Student: How does a binder grip a site where oily and aromatic side chains lie among glutamates, arginines and exposed backbone? The target is a bacterial type II secretion system protein E domain-containing protein from Chloroflexi bacterium RBG_13_56_8b, and the binder is a nanobody.

Target sequence: MVRRICPDCSHLIEAPVVEQIAYEKETGEKKTEFIYGTGCKSCAYTGYRGRIGIFEILTMSDTIRMMIANRVSSTEIRMQALKEGMVTMMNDGMRKVKGGITTPSEVLRNAYSTG

Starting nanobody: QVQLVESGGGSVQAGGSLRLSCAASGYTSSILHTAWFRQAPGKGDERVAVIGSSGRSTNYADSVKGRFTISQDNAKNTVYLQMNSLKPEDTALYYCASRTYTYDGLGPLNWGQGTQVTVSS

A model of the two together, with the target as the first chain:
């Protein structure tokens, strides 16, 4: 879960370089400004109001089903899923950043989970 | 960990100009953006202008567009609000706030104490 940008105080602001690099790595798009909530009464000056999920969805291909049946490690199954085009949690999060729904900082904090 | 001190307020006649300063100290390299707010008697807070830490990203409230300019001097860690063509409606306590970026994401706003601007008709 990541926090949603407050719609009442959202503005385009130049991001820290680390967020710009992370976004470009995940999307292939160079972008220096992102939408941030600058703070208002509606969000108790946090800049965020509400939450949204970011997801990584494993599609059950025939190859993946066979790997599970053969008790292949979760690491190897993940590698195969990535090869088959699975949208990672980081990629899903950065798509939502592009849509102005959340900030790169929320995605980076929540999508680096391993295991 | 960032402290903000406003200055430059005062009394001026309508049509006049003032320049407010918001001087930052402490861990200023982590500042993502700085905003000016104002609170007029009997009214809620109004976000007047915002500037990103690079100085390239600016935004203004409709009520002040074309009259107010936000700028910064990063060498002095100071954000300015140039207020031209002042109206009695601009009378308010003006205060700045900045938001820092940390390894844990965006922090809460750091608030200054404010500087009074009074515009006489």
């Amino acid at each position: 879960m990541v926090r949603r940008i407050c719609p009442d105080c959202s503005h385009l602001i130049e991001a820290p370089v680390v967020e710009q690099i992370a976004y470009e790595k995940e999307t292939g798009e160079k972008k220096t400004e992102f939408i941030y909530g600058t703070g208002c009464k509606s969000c108790a000056y946090t800049g965020y109001r509400g939450r949204i999920g970011i997801f990584e969805i494993l599609t059950m291909s025939d190859t993946i089903r066979m790997m599970i049946a053969n008790r292949v490690s979760s690491t190897e199954i993940r590698m195969q899923a990535l090869k088959e085009g699975m949208v990672t949690m980081m990629n899903d999060g950065m798509r939502k950043v592009k849509g102005g729904i959340t900030t790169p900082s929320e995605v980076l904090r929540n999508a680096y989970s391993t295991g | 960990q960032v402290q903000l001190v406003e200055s430059g307020g005062g009394s001026v006649q309508a049509g006049g100009s003032l320049r407010l300063s918001c001087a930052a100290s402490g861990y200023t390299s982590s500042i993502l953006h700085t905003a000016w707010f104002r609170q007029a008697p009997g009214k809620g807070d109004e976000r007047v202008a915002v500037i990103g830490s690079s100085g390239r990203s600016t935004n203004y409230a409709d009520s002040v567009k074309g009259r107010f300019t936000i700028s910064q001097d990063n060498a002095k860690n100071t954000v300015y609000l140039q207020m031209n063509s002042l109206k009695p409606e601009d009378t308010a306590l003006y205060y700045c706030a900045s938001r820092t970026y940390t390894y844990d994401g965006l922090g809460p706003l750091n608030w200054g104490q404010g500087t009074q601007v009074t515009v006489s008709s």

Tutor: It has to cover nonpolar surface while giving partners to any polar groups it takes away from water. All structures and outcomes here are computational predictions, not measurements. Numbering runs sequentially along each chain, without an antibody scheme. Each step is compared with the current lead, initially the starting nanobody, which has no reliably modelled position on the target.

Student: Would swapping glycine 105 to leucine, in CDR3, give a better binder?

Tutor: No, the starting design is predicted to bind better and stays the lead. Neither version settles convincingly on the target, so contacts cannot explain the loss.

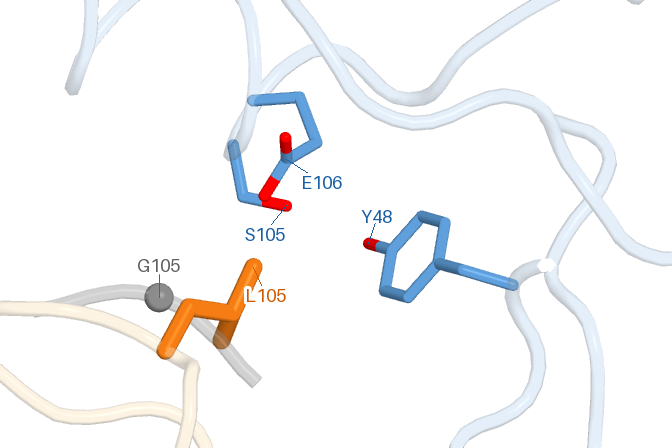
Glycine 105 to leucine, with the old side chain gray, the new one orange, and target Tyr48, Ser105 and Glu106 blue. The close-ups each come from a single predicted structure, whose polar contacts are dashed; the text follows the consensus of the predictions, so the two can differ.

Student: With histidine 33 to isoleucine, in CDR1, would it hold more firmly?

Tutor: No, it is expected to hold about as firmly, so histidine stays. Isoleucine is modelled against target Ile13 and Thr38, a plausible nonpolar match that brings no clear advantage.

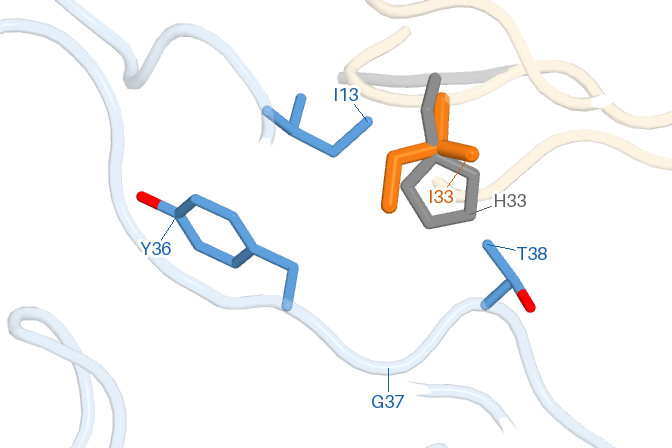
Histidine 33 to isoleucine, with target Ile13, Tyr36 and Thr38.

Student: Does valine 50 to glycine, in CDR2, tighten binding?

Tutor: No, predicted binding is less tight, and valine stays. Glycine removes a branched side chain that suits a strand, but with no dependable placement the cause is uncertain.

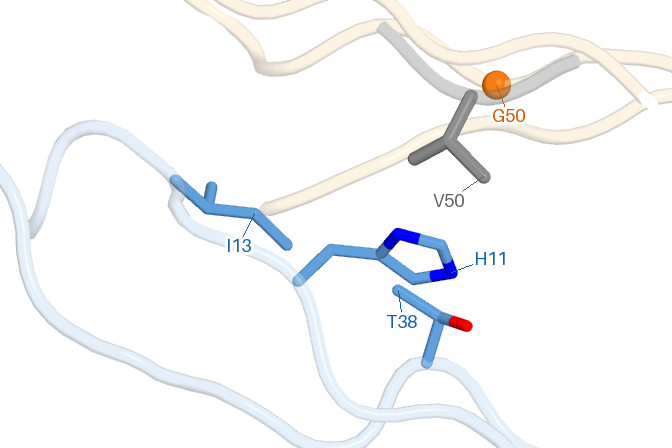
Valine 50 to glycine, with target His11, Ile13 and Thr38.

Student: Would asparagine 59 to histidine in CDR2, plus tyrosine 103 to glycine in CDR3, be preferred?

Tutor: Yes, the pair is predicted to bind better and becomes the current lead. The nanobody now has a defined position, with His59 lying against target His11 and hydrogen-bonding to the backbone of target Leu12. Binder Gly103 makes no lasting contact. The new histidine, the removal of tyrosine's bulk, or both could be responsible.

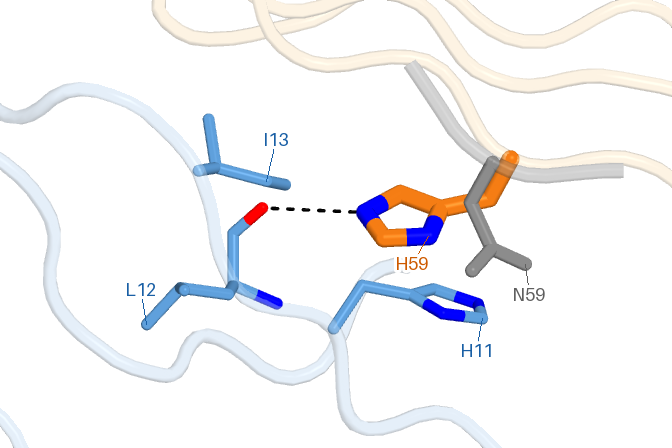
Asparagine 59 to histidine, with target His11, Leu12 and Ile13.

Student: Would tyrosine 101 to histidine, in CDR3, firm up the hold?

Tutor: No, the modelled hold is about the same, and tyrosine stays. Histidine loses touch with target Val18 and Ser105, but still meets Pro16 and hydrogen-bonds to Glu19, which may be the contacts that matter more.

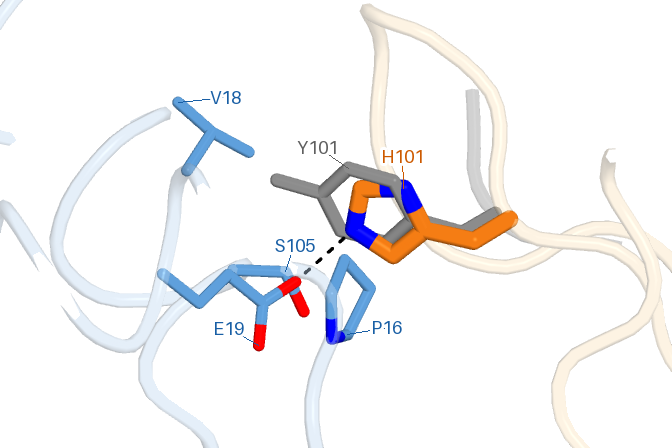
Tyrosine 101 to histidine, with target Pro16, Val18, Glu19 and Ser105.

Student: Is binding tighter with histidine 59 to asparagine and, in CDR3, threonine 102 to glycine?

Tutor: No, it is predicted to be far less tight, and both swaps are dropped. The defined placement disappears, along with His59's contacts to target His11 and Leu12. That fits a useful role for histidine, although Thr102, which has no steady contact itself, might help shape the binder's loop.

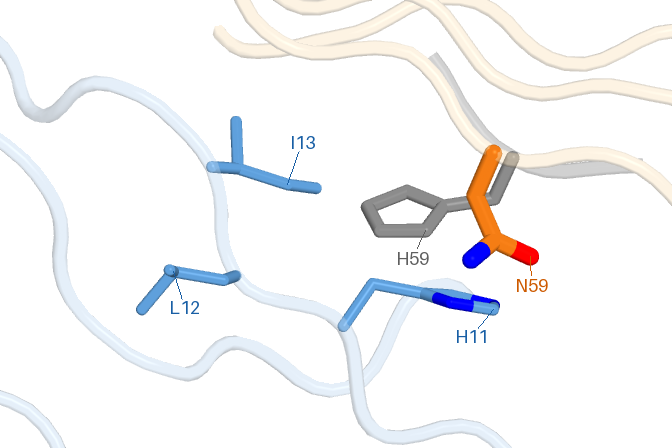
Histidine 59 to asparagine, with target His11, Leu12 and Ile13.

Student: Would glycine 52 to aspartate with serine 57 to aspartate, both in CDR2, beat the current lead?

Tutor: No, neither design is predicted to bind better, so the lead stands. Where Gly52 only grazes target Ile13, Asp52 rests on it and bonds to the backbone of target Glu14. Asp57 gives up serine's contacts with target Ile13, Glu14 and Glu33 and meets Leu12, while binder His59 gains a hydrogen bond to target His11. Both aspartates sit near target glutamate, so repulsion may cancel the gains.

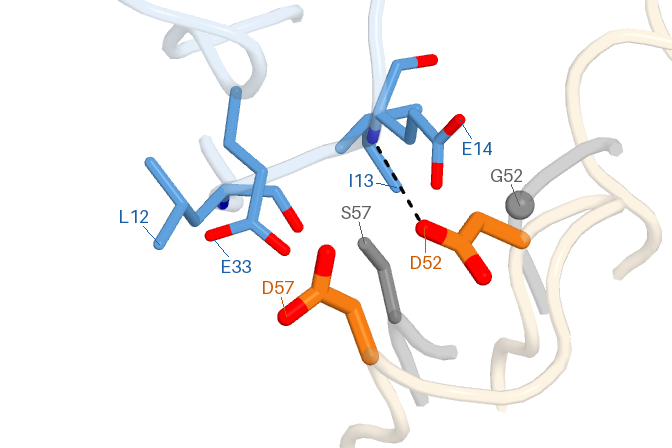
Serine 57 to aspartate and glycine 52 to aspartate, with target Leu12, Ile13, Glu14 and Glu33.

Student: With glycine 52 to proline and glycine 105 to lysine, would the grip be firmer?

Tutor: No, the computed grip is far weaker, and both glycines stay. They only brush target Ile13 and Ser105, respectively, yet replacing them leaves no reliable placement. Proline may strain CDR2, or lysine may be repelled by nearby target arginines; this step cannot separate the two.

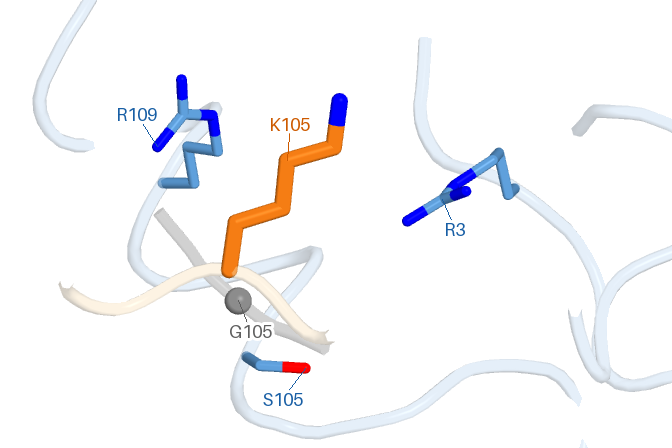
Glycine 105 to lysine, with target Arg3, Ser105 and Arg109.

Student: Does histidine 33 to phenylalanine bind more tightly?

Tutor: Yes, more tightly by prediction, and it joins the lead. Both rings lie on target Ile13 and Thr38, but the less polar phenylalanine probably suits their methyl groups better. Binder Arg99 also shifts a hydrogen bond from the backbone of target Thr38 to that of Gly37.

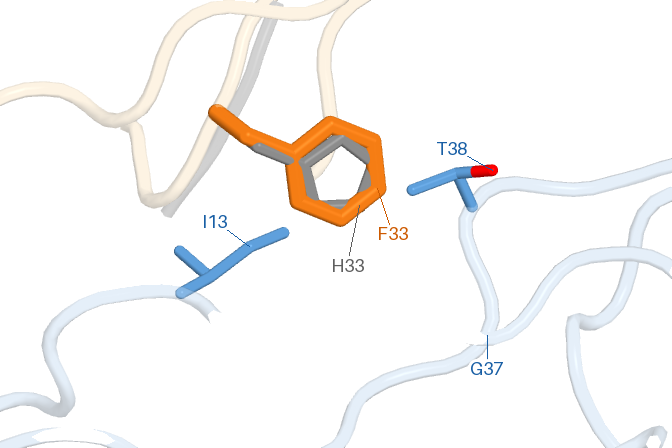
Histidine 33 to phenylalanine, with target Ile13, Gly37 and Thr38.

Student: Would phenylalanine 33 to asparagine be preferred?

Tutor: No, the current lead is predicted to bind far better and is retained. The packing on target Ile13 and Thr38 goes, and the whole placement becomes uncertain. A small polar amide seems a poor cover for this patch.

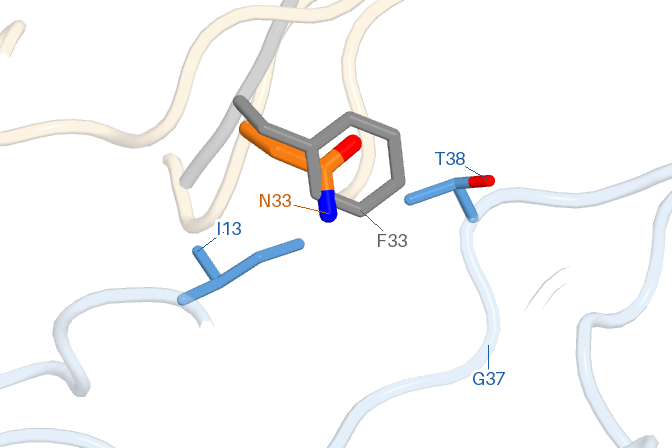
Phenylalanine 33 to asparagine, with target Ile13, Gly37 and Thr38.

Student: Would aspartate 104 to asparagine, in CDR3, hold more firmly?

Tutor: No, about as firmly in the prediction, so aspartate stays. Either residue only skims target Arg109, suggesting that the negative charge contributes little.

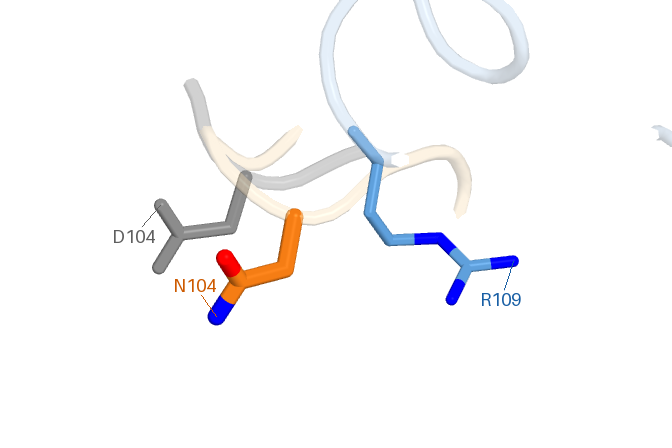
Aspartate 104 to asparagine, with target Arg109.

Student: Does aspartate 104 to serine tighten binding?

Tutor: No, computed binding is about as tight, and the lead is unchanged. Serine also just brushes target Arg109. Binder Arg47 loses a hydrogen bond to target His11 at no evident cost.

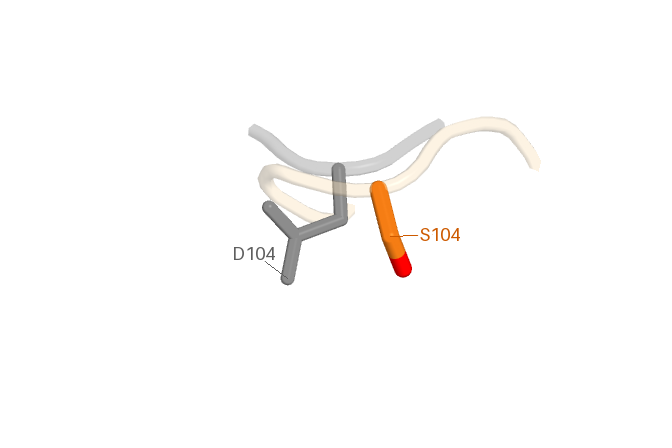
Aspartate 104 to serine, with no target residue near enough to draw.

Student: Would glycine 105 to phenylalanine engage the target better?

Tutor: Yes, it is predicted to bind better and is carried forward. Glycine hardly reaches target Ser105, whereas the ring lies against target Arg3 and Arg109. Aromatic faces pair well with arginine's flat, charged end, which may explain the gain. Elsewhere, binder Phe37 meets target Tyr45, while contacts from Leu32, Tyr101 and Leu106 to target Pro16, Val18 and Tyr48, respectively, lapse. The earlier leucine lacks a ring, but it also sits in a different design.

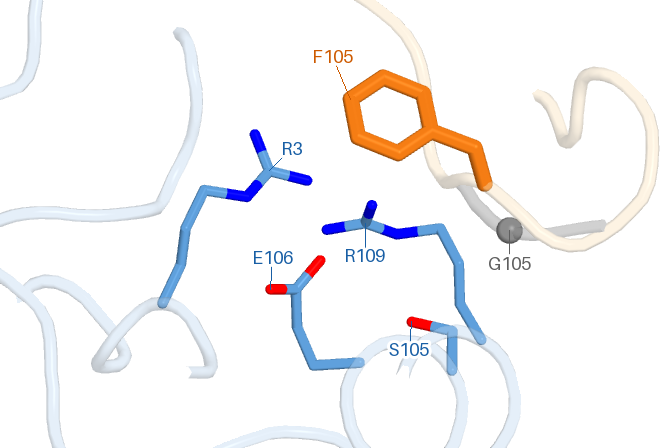
Glycine 105 to phenylalanine, with target Arg3, Ser105, Glu106 and Arg109.

Student: With leucine 106 to phenylalanine next door, would the hold be firmer?

Tutor: No, the expected hold is far less firm, so leucine stays. Leucine nestles against target Tyr36 and Ser105, while phenylalanine finds no stable contact, and binder Tyr101 loses its hydrogen bond to target Glu19. The larger, rigid ring probably fits badly and displaces the loop.

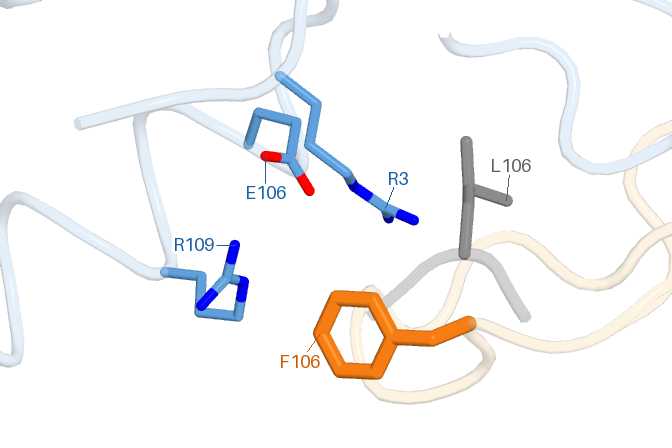
Leucine 106 to phenylalanine, the old binder overlaid on the new pose, with target Arg3, Glu106 and Arg109.

Student: Does serine 57 to tryptophan bind more tightly?

Tutor: No, far less tightly as modelled, and serine stays. Serine touches target Ile13 and hydrogen-bonds to Glu33 and the Glu14 backbone. Tryptophan instead spreads over target His11, Leu12 and Ile13, bonding to the Leu12 backbone. Binder Arg47, Val50 and Ser54 lose their packing on target Cys9, Thr38 and Glu14, respectively, so the bulk may pry its neighbours away.

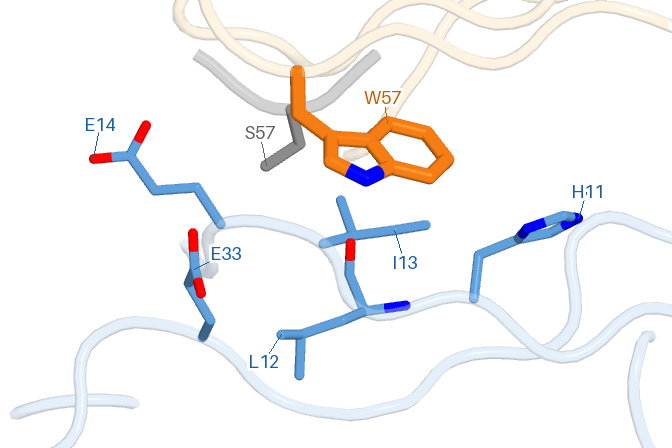
Serine 57 to tryptophan, with target His11, Leu12, Ile13, Glu14 and Glu33.

Student: Would aspartate 104 to tryptophan be preferred?

Tutor: Yes, it is predicted to bind better and becomes the current lead. Aspartate merely grazes target Ser105 and Arg109, but tryptophan reaches across the target's helical residues Val18, Leu108, Arg109 and Tyr112. Binder Arg47 also comes to rest on target Thr38. Since asparagine and serine change little, the benefit probably comes from covering this largely nonpolar surface rather than from removing the charge.

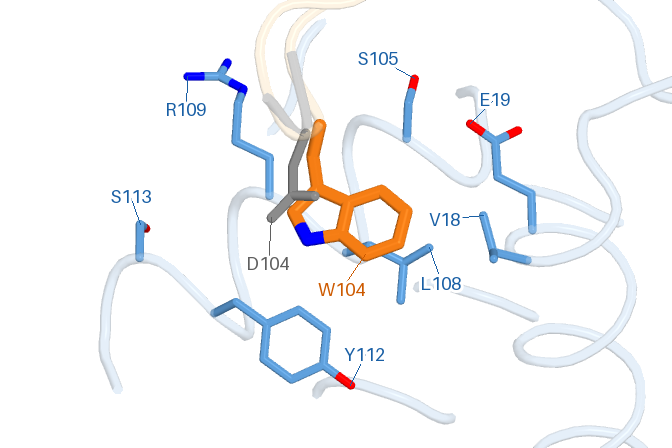
Aspartate 104 to tryptophan, with target Val18, Leu108, Arg109 and Tyr112.

Student: Would leucine 106 to glycine with leucine 109 to proline, both in CDR3, hold more firmly?

Tutor: No, the predicted hold is far weaker, and both leucines stay. Position 106 loses its packing on target Tyr36 and Ser105 and its backbone's bond to target Arg3; position 109 leaves target Tyr45. Binder Leu32 slips from target Ile13 to Pro16, and binder Arg99 loses bonds to the target backbone at Gly37 and Tyr45, ending up near the like-charged Arg3. The loop seems to rearrange, though neither swap can be blamed alone.

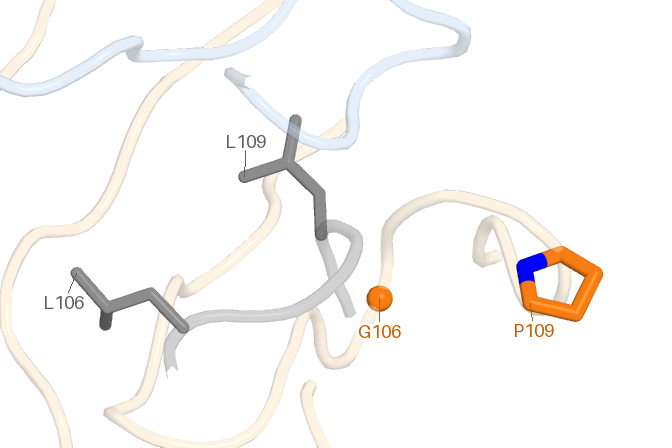
Leucine 106 to glycine and leucine 109 to proline, the old binder overlaid on the new pose, with no target residue near enough to draw.

Student: Does serine 57 to aspartate alone tighten binding?

Tutor: No, predicted binding is less tight, so serine stays. Aspartate keeps the contacts with target Ile13 and the Glu14 backbone, but loses the bond to Glu33 and puts negative charge beside both glutamates. Binder Arg47's packing on target Thr38 and binder Leu106's bond to target Arg3 also go. Repulsion is a likely cause, perhaps offset in the earlier paired step by Asp52's added contacts.

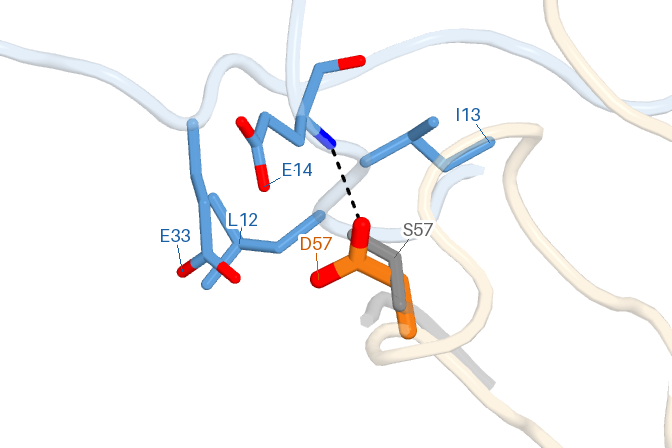
Serine 57 to aspartate, with target Ile13, Glu14 and Glu33.

Student: Would serine 54 to tyrosine, in CDR2, be preferred?

Tutor: No, neither is expected to bind better, and serine stays. Tyrosine still touches target Glu14 and extends over Ala15 and Pro16, but forfeits serine's hydrogen bond to Glu14, apparently an even trade.

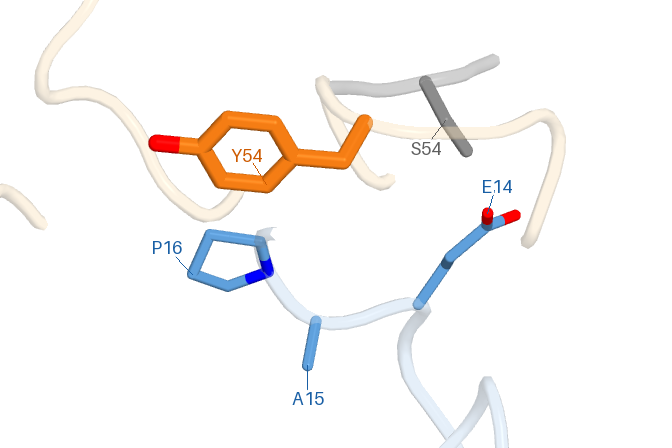
Serine 54 to tyrosine, with target Glu14, Ala15 and Pro16.

Student: Which design comes out best overall?

Tutor: The one carrying histidine 33 to phenylalanine, asparagine 59 to histidine, tyrosine 103 to glycine, aspartate 104 to tryptophan and glycine 105 to phenylalanine. It is predicted to bind far better than the start, with a confidently modelled interface.

Final nanobody: QVQLVESGGGSVQAGGSLRLSCAASGYTSSILFTAWFRQAPGKGDERVAVIGSSGRSTHYADSVKGRFTISQDNAKNTVYLQMNSLKPEDTALYYCASRTYTGWFLGPLNWGQGTQVTVSS

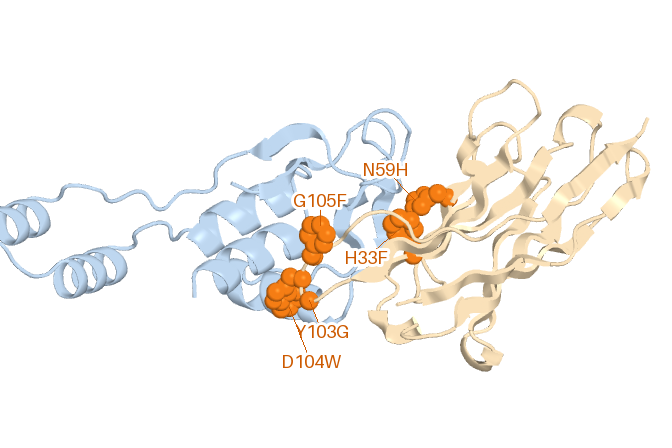
The final complex, with the target pale blue, the binder pale orange and side chains that differ from the start as orange spheres.

Student: So what does this target want from a binder?

Tutor: The predictions favor aromatic rings at particular places: Phe33 on target Ile13 and Thr38, Trp104 on the helical patch around target Leu108, and Phe105 against target Arg3 and Arg109. Along the target's strand they favor hydrogen bonders, with His59 (gained together with Gly103) reaching the Leu12 backbone and a small, neutral Ser57 meeting the Glu14 backbone and Glu33.

They also favor keeping the binder's supporting contacts: Leu106 on target Tyr36, Leu109 on target Tyr45, Arg99 bonded to the target's backbone and Tyr101 to target Glu19. Binder positions 54 and 101 tolerate some change.

The predictions argue against a small polar residue at binder position 33, bulk or an uncompensated negative charge at 57, and phenylalanine at 106. Glycine at 50 and leucine at 105 also fare worse, as do the paired swaps containing proline, though the reasons are less clear. A larger side chain appears to pay only where it finds a matching surface and leaves the main neighbouring contacts in place.